# Reading a nanobody's interface with Coq4

The starting design is a 117-residue nanobody (VHH) with no settled position on its target, the cyanobacterial ubiquinone biosynthesis protein Coq4. Every structure and outcome here reflects a computed view of the interface rather than a laboratory measurement.

Target sequence: MPFWLKIILKLAQTVNPQIYPEQEFTITPEELEELRQLPNGTLGREVAYFLDQNGFNPINSGDLIQRTHDIWHVITGFTSSPRDEFLLQIFTRAQVFRPTSAIVVLVGWLSGMCNFQEIRKVLKMSRQSQSLIDWDIQSDWHTPLVEVRKRLNIIPLNNEQSSVTETQK

Starting design: EVQLVESGGGLVQPGGSLTLSCAASGFTLSNYNRAWYRQAPGKKRELVAFITKEDITTYMDSVKGRFTISRDNAKNSVYLQMNSLRAEDTAVYYCAAIKGSLTDRSWGQGTLVTVSS

A model of the two together, with the target as the first chain:
Amino acid sequence: MPFWLKIILKLAQTVNPQIYPEQEFTITPEELEELRQLPNGTLGREVAYFLDQNGFNPINSGDLIQRTHDIWHVITGFTSSPRDEFLLQIFTRAQVFRPTSAIVVLVGWLSGMCNFQEIRKVLKMSRQSQSLIDWDIQSDWHTPLVEVRKRLNIIPLNNEQSSVTETQK
Amino acid sequence: EVQLVESGGGLVQPGGSLTLSCAASGFTLSNYNRAWYRQAPGKKRELVAFITKEDITTYMDSVKGRFTISRDNAKNSVYLQMNSLRAEDTAVYYCAAIKGSLTDRSWGQGTLVTVSS
């Protein structure tokens, strides 16, 4: 990852206006262990797998969007790669207002990480989906990911196999 | 105040079948997700089967195709049909009622299932 991109992503993550009310969403160490034990293909198991494969800890601070960011990766199928991070920021911008998202999208486009066709596809995906900010994630931990996506009308980019944590099903 | 009582456990031969039942008293649990967990001696309690309030089911991999969870809201009960039982299915089975986060669960006292020849 280029050095300036690290700085811009870090700045985008640290400059977050309080647009949405703080809501209590956390994943404790005990809860994370329970998610690891859930059946393959459930939302909870896929979230635990995503965190573990990337060496991430749950984000238990910040506003609701910050706290649920890694779950948004899982439900959309966007990986933790820099390209997919930019695509997830585009997805997020189409659903909710975040002042720094426009800067992140512009940098991704200028750096060659995404093109106009990809941006258009992600914007369409986001507009067709249900609001993720209103989604009660905790009620779906045990639900198969494919069923959650159906209910939320999430159609991952490209109907071919996702390259994210779902390679084993 | 919710009280859950499991029943139907016992000794069964490998390849046999059992039906576990969990009756609830006090309140109607139609708006609750329901689950069966099990705990073998010296092991962590693990999820076996889950049914949402919308009747969507989820099973651990080792029991898929052999176990079936169902609910009867009129009897305020949840069931676990266990077929093709194996020795590794030996455990105390607990039913649960879940209305929110994983930490907001009501438990029964458990019923022992022993699979042995």

Residues are numbered sequentially along each chain, not by an antibody scheme. All edits are to the binder, and each step is built on and compared with the running best, initially the starting design.

## The CDR2 and CDR3 loops

The first step pairs F50S in CDR2 with R105N in CDR3, neither old residue having known contacts. Is this variant predicted to bind worse than the running best?

Yes, worse. It gives up an aromatic ring and a positive charge, but without a reliable pose, contacts cannot explain the decline.

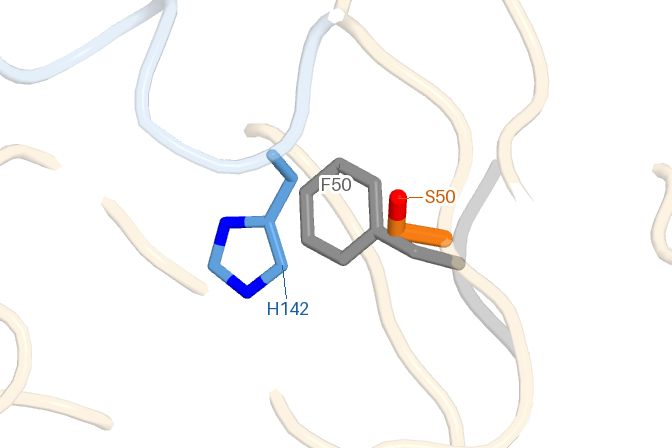
F50S beside target H142, with the old side chain in gray, the new one in orange and target residues in blue. The close-ups each come from a single predicted structure, whose polar contacts are dashed; the discussion ignores those that don't recur across predictions.

I56V shortens a branched CDR2 side chain whose partners are unknown. How would you characterise the predicted outcome?

Impaired binding. Removing just one carbon is unfavorable, though the unsettled complex offers no reason why.

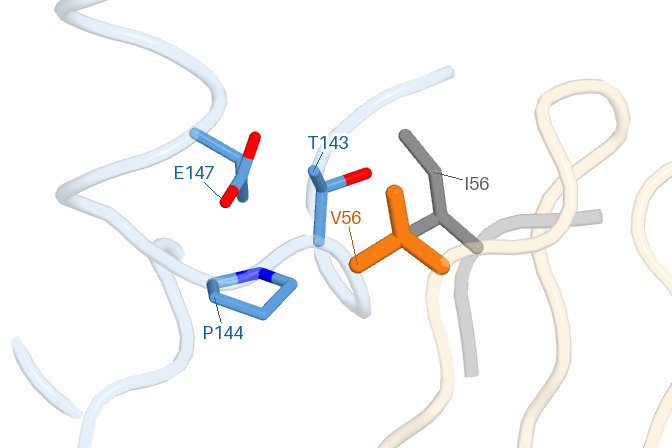
I56V with target T143, P144 and E147.

F50W enlarges a ring and T58E adds an acid, both in the still unplaced CDR2. Is the variant expected to keep, gain or lose binding?

It is likely to lose binding. No dependable pose emerges, and the effects of bulk and charge cannot be separated.

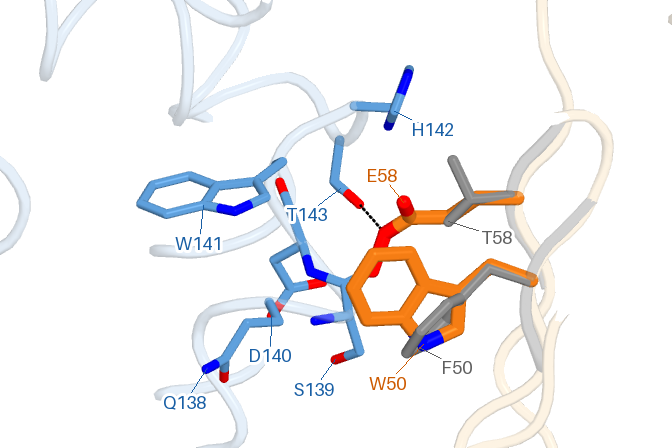
T58E and F50W with target Q138 through T143, the old binder laid onto the new pose.

F50L, I56R and T58N remove a ring and add a base and an amide, again with no established contacts to lose. Is predicted binding worse?

Yes. The binder's placement remains uncertain, no single edit can be blamed, and the starting design stays the running best.

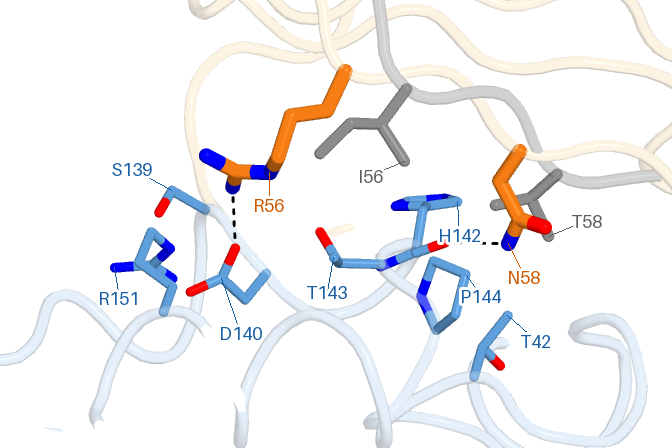
T58N and I56R with target residues including T42, D140, H142 and P144.

L102I moves a branch within a hydrophobic CDR3 side chain that has no assigned partners. What is the computed outcome?

Improved binding, and L102I is carried forward. The binder now takes a definite position, with I102 against target E31, E34, L38, W141 and H142. Leucine and isoleucine are the same size, so shape probably matters: branching nearer the backbone may suit this patch of rings and aliphatic carbons, or steady the loop.

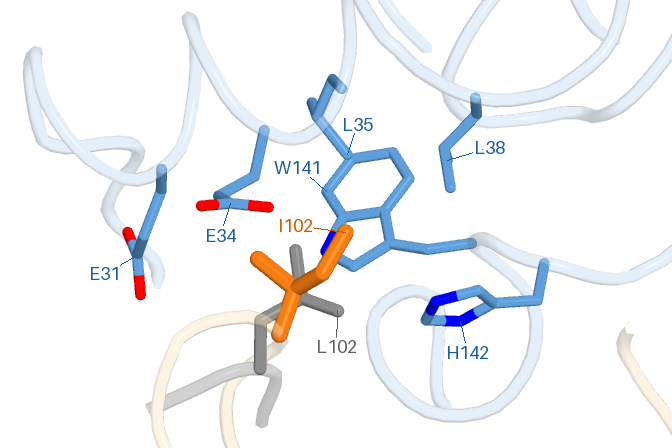
L102I with target E31, E34, L35, L38, W141 and H142.

## Around target E31, E34 and H142

Binder F50 rests on target H142, T52 grazes target T143, and T103 lies against target E30 and E31. Should F50Q, T52S and T103Y together be expected to keep, gain or lose binding?

A large loss is predicted, and the pose becomes unreliable. Glutamine may cover the histidine poorly, or tyrosine may crowd the acidic helix, but this step cannot distinguish the two.

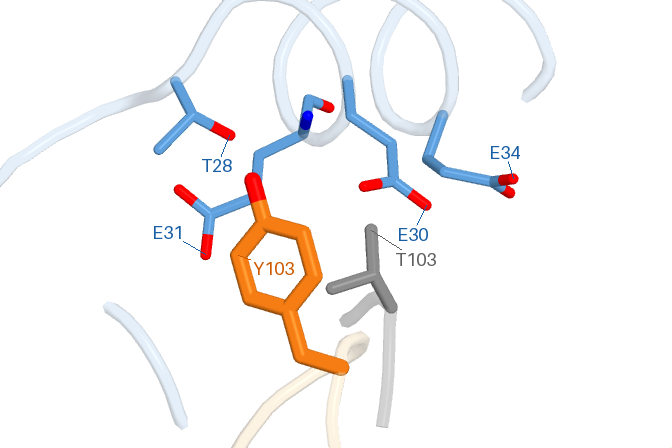
T103Y with target T28, E30, E31 and E34, the variant laid onto the earlier design's pose.

T103S alone removes a methyl group from the threonine touching target E30 and E31. Is this variant modelled as a worse binder?

No, they are comparable, and the edit is not kept. S103 touches and hydrogen-bonds to target E31 but leaves E30. Binder L47 gains contact with target H142, while binder I56 and I102 lose target P144 and L38, respectively. The gains and losses plausibly cancel.

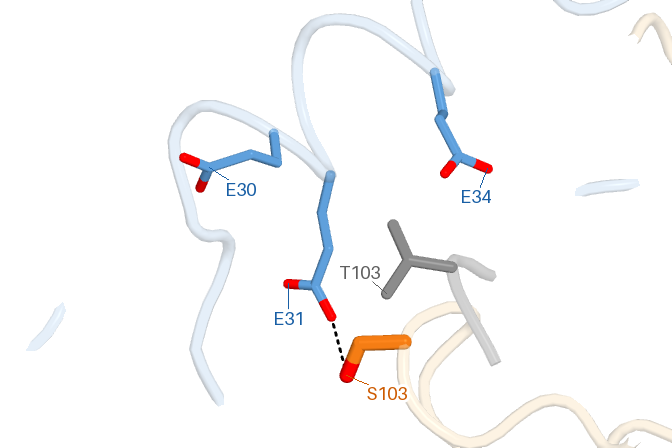
T103S with target E30, E31 and E34.

Binder Y59 brushes target P39, I102 occupies the patch around target L38 and W141, and R105 forms a salt bridge with target E34. What outcome would you predict for Y59V, I102E and R105G?

Severely impaired binding is predicted, with no trustworthy pose. A likely contributor is placing an acid beside target E31 and E34 while removing the arginine that offsets their charge.

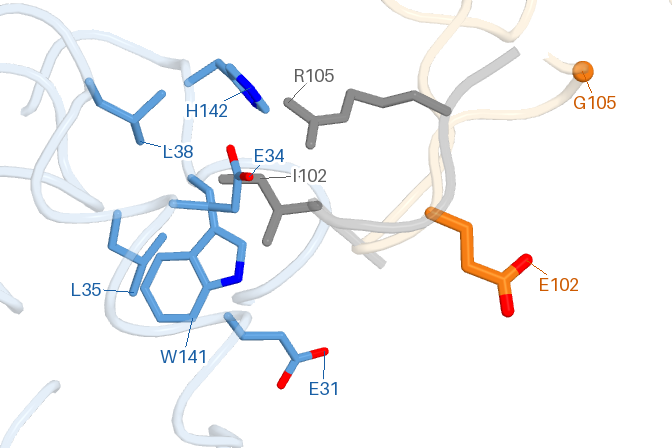
I102E and R105G with target residues including E31, E34 and W141, the variant laid onto the earlier design's pose.

F50N, Y59F and I102K alter the residues meeting target H142, P39 and that same patch. Is binding expected to hold, rise or fall?

It is likely to fall sharply, and the binder loses its defined position. Lysine might seem suited to the nearby acids, but the patch probably needs nonpolar packing more than charge. The other edits, especially polar N50, may share responsibility.

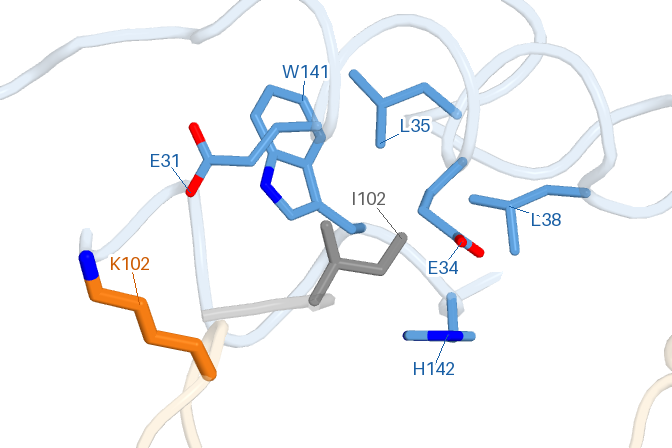
I102K with target residues including E31, E34 and L38, the variant laid onto the earlier design's pose.

F50T, I102F and R105Y replace the ring on target H142, the isoleucine by target W141 and the partner of target E34. Is predicted binding worse than for the running best?

Yes, far worse, with no clear placement. Phenylalanine may be too bulky despite being hydrophobic, although losing the salt bridge or the F50 ring could also account for the result.

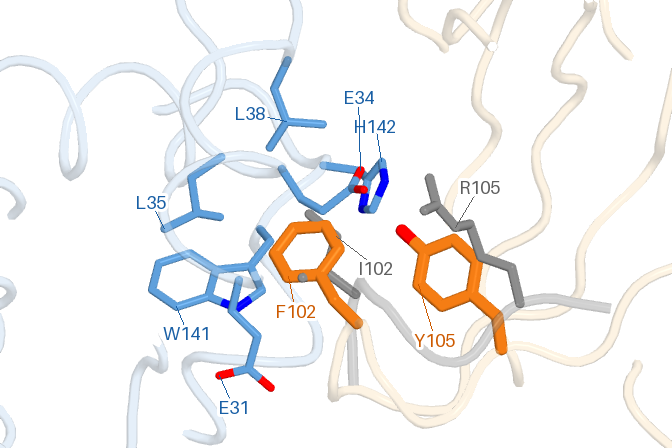
I102F and R105Y with target residues including E34, L38 and W141.

F50L changes the side chain on target H142, and Y59Q the one skimming target P39. How does predicted binding fare?

It is essentially unchanged, so neither edit is kept. Both contacts persist, while binder T58 gains packing with target T42 and binder D61 hydrogen-bonds to target N40. Position 50 apparently does not require an aromatic ring.

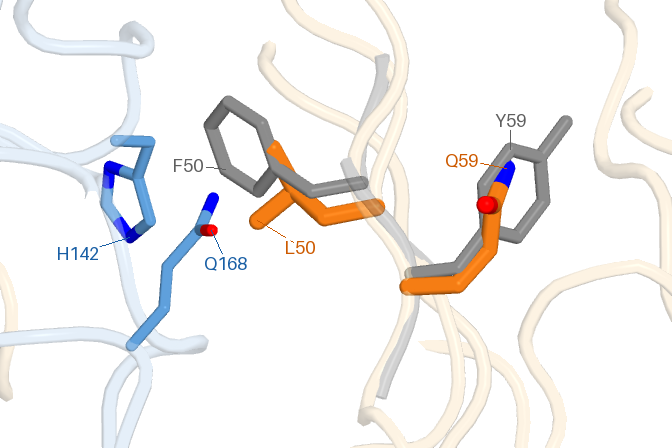
F50L and Y59Q with target H142 and Q168.

## CDR3 and the neighboring loops

Binder S101 hydrogen-bonds to target E31, whereas Y32 in CDR1 and E54 in CDR2 make no lasting target contact. Are Y32W, E54D and S101R expected to keep, gain or lose binding?

A large gain is predicted, and all three enter the running best. R101 forms a salt bridge with target E31 and hydrogen-bonds to target T26, including its backbone. W32 and D54 have no consistent partners, so arginine's reach and charge are the likeliest explanation, though this step does not isolate them.

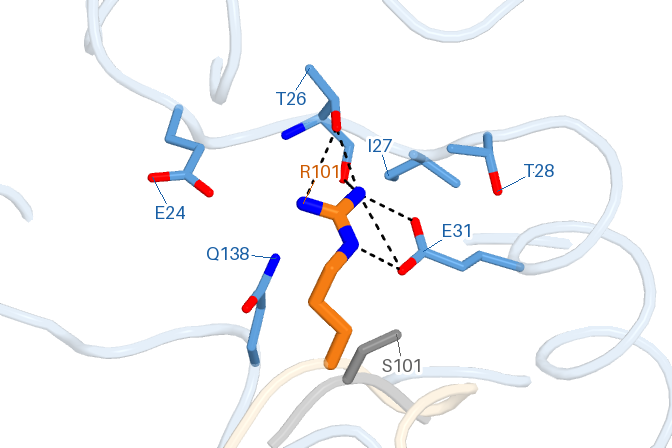
S101R with target residues including E24, T26 and E31.

R101Q replaces the arginine linking target T26 and E31 with a neutral amide. Is the variant predicted to bind worse?

Yes, far worse. Q101 still leans on target E31, but the salt bridge and the bonds to T26 disappear. A new hydrogen bond from binder N33 to the target S139 backbone does not compensate. This single edit shows that arginine matters here, probably through both length and charge.

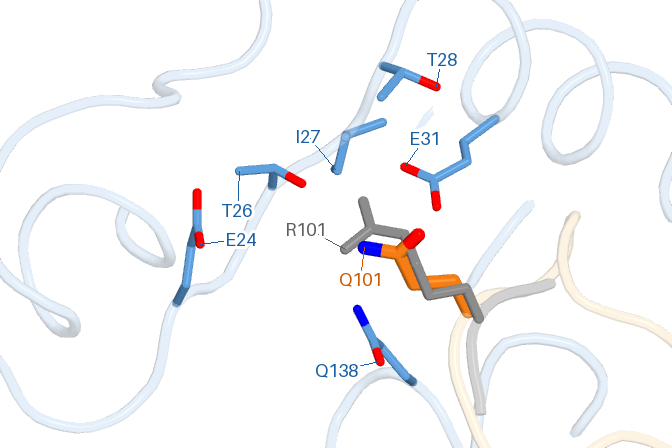
R101Q with target residues including T26, T28 and E31.

Binder R101 holds target T26 and E31, D104 has no regular partner, and R105 pairs with target E34. How would you characterise the predicted effect of R101S, D104N and R105K?

Greatly impaired binding. S101 offers only a hydrogen bond to target E31, N104 remains unengaged, and K105 preserves the salt bridge. Given the previous step, losing R101 is the probable main cause.

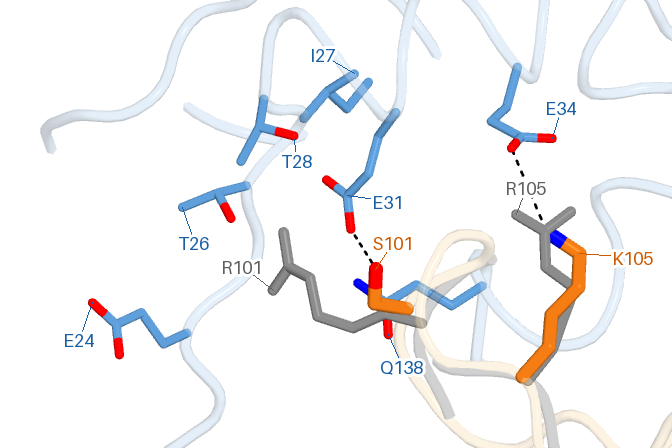
R101S and R105K with target residues including T26, E31 and E34.

## Target H142 and its surroundings

F50L and R105K alter the partners of target H142 and E34. Would you expect binding to be kept, gained or lost?

It is likely to be kept, and the running best stays as it is. L50 still sits against the histidine and K105 still pairs with the glutamate, suggesting that these positions tolerate substitutes of similar chemistry.

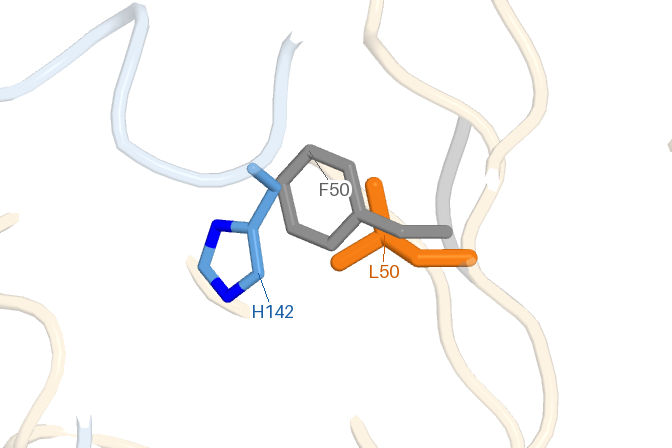
F50L beside target H142.

T28N changes a CDR1 residue with no stable target contact, and F50V shrinks the side chain on target H142. Is this variant predicted to bind worse than the running best?

No, it is better, and both edits are kept. N28 finds no steady partner, while V50 maintains contact with target H142. Binder N33 gains a hydrogen bond to the target S139 backbone, and binder L47 and T52 settle against target L38 and T143, respectively. Binder T58 loses its hydrogen bond to the target H142 backbone. The smaller valine may let its neighbors approach more closely, though T28N could contribute.

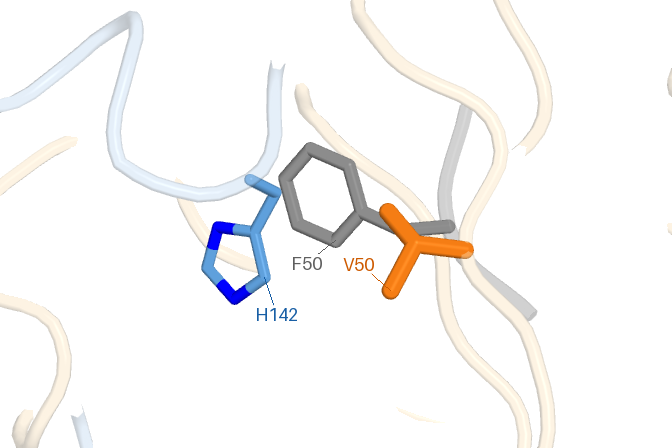
F50V beside target H142.

## The whole interface

The best design overall carries T28N, Y32W, F50V, E54D, S101R and L102I. It is predicted to bind far better than the starting design, with a confidently modelled interface.

Final design: EVQLVESGGGLVQPGGSLTLSCAASGFNLSNWNRAWYRQAPGKKRELVAVITKDDITTYMDSVKGRFTISRDNAKNSVYLQMNSLRAEDTAVYYCAAIKGRITDRSWGQGTLVTVSS

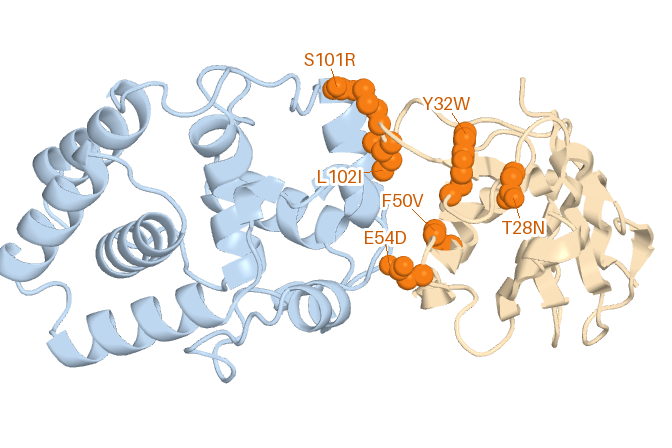
The final complex, with the target in pale blue, the binder in pale orange and side chains that differ from the start as orange spheres.

The predictions favor a CDR3 that combines positive charge with well-fitted hydrophobic packing. Position 101 calls for arginine, reaching target T26 and E31. Position 102 does best with isoleucine, nestled among target L35, L38, W141, H142 and the adjacent glutamates. Position 103 accepts a small threonine or serine, and either arginine or lysine at 105 can pair with target E34.

Alongside CDR3, the predictions favor a nonpolar side chain at binder position 50 against target H142, with valine in the best combination. Binder L47, I56, T58 and M60 extend the packing around target P39 and P144, and binder K53 forms a salt bridge with target D140. Like charges remain close between binder K53 and target R151, and between binder D54 and target D140, at an unknown cost.

The predictions argue against shorter, neutral residues at 101. Charged or aromatic residues at 102, tyrosine at 103, polar residues at 50 and uncharged residues at 105 also look best avoided, with the caution that each appears only alongside other edits.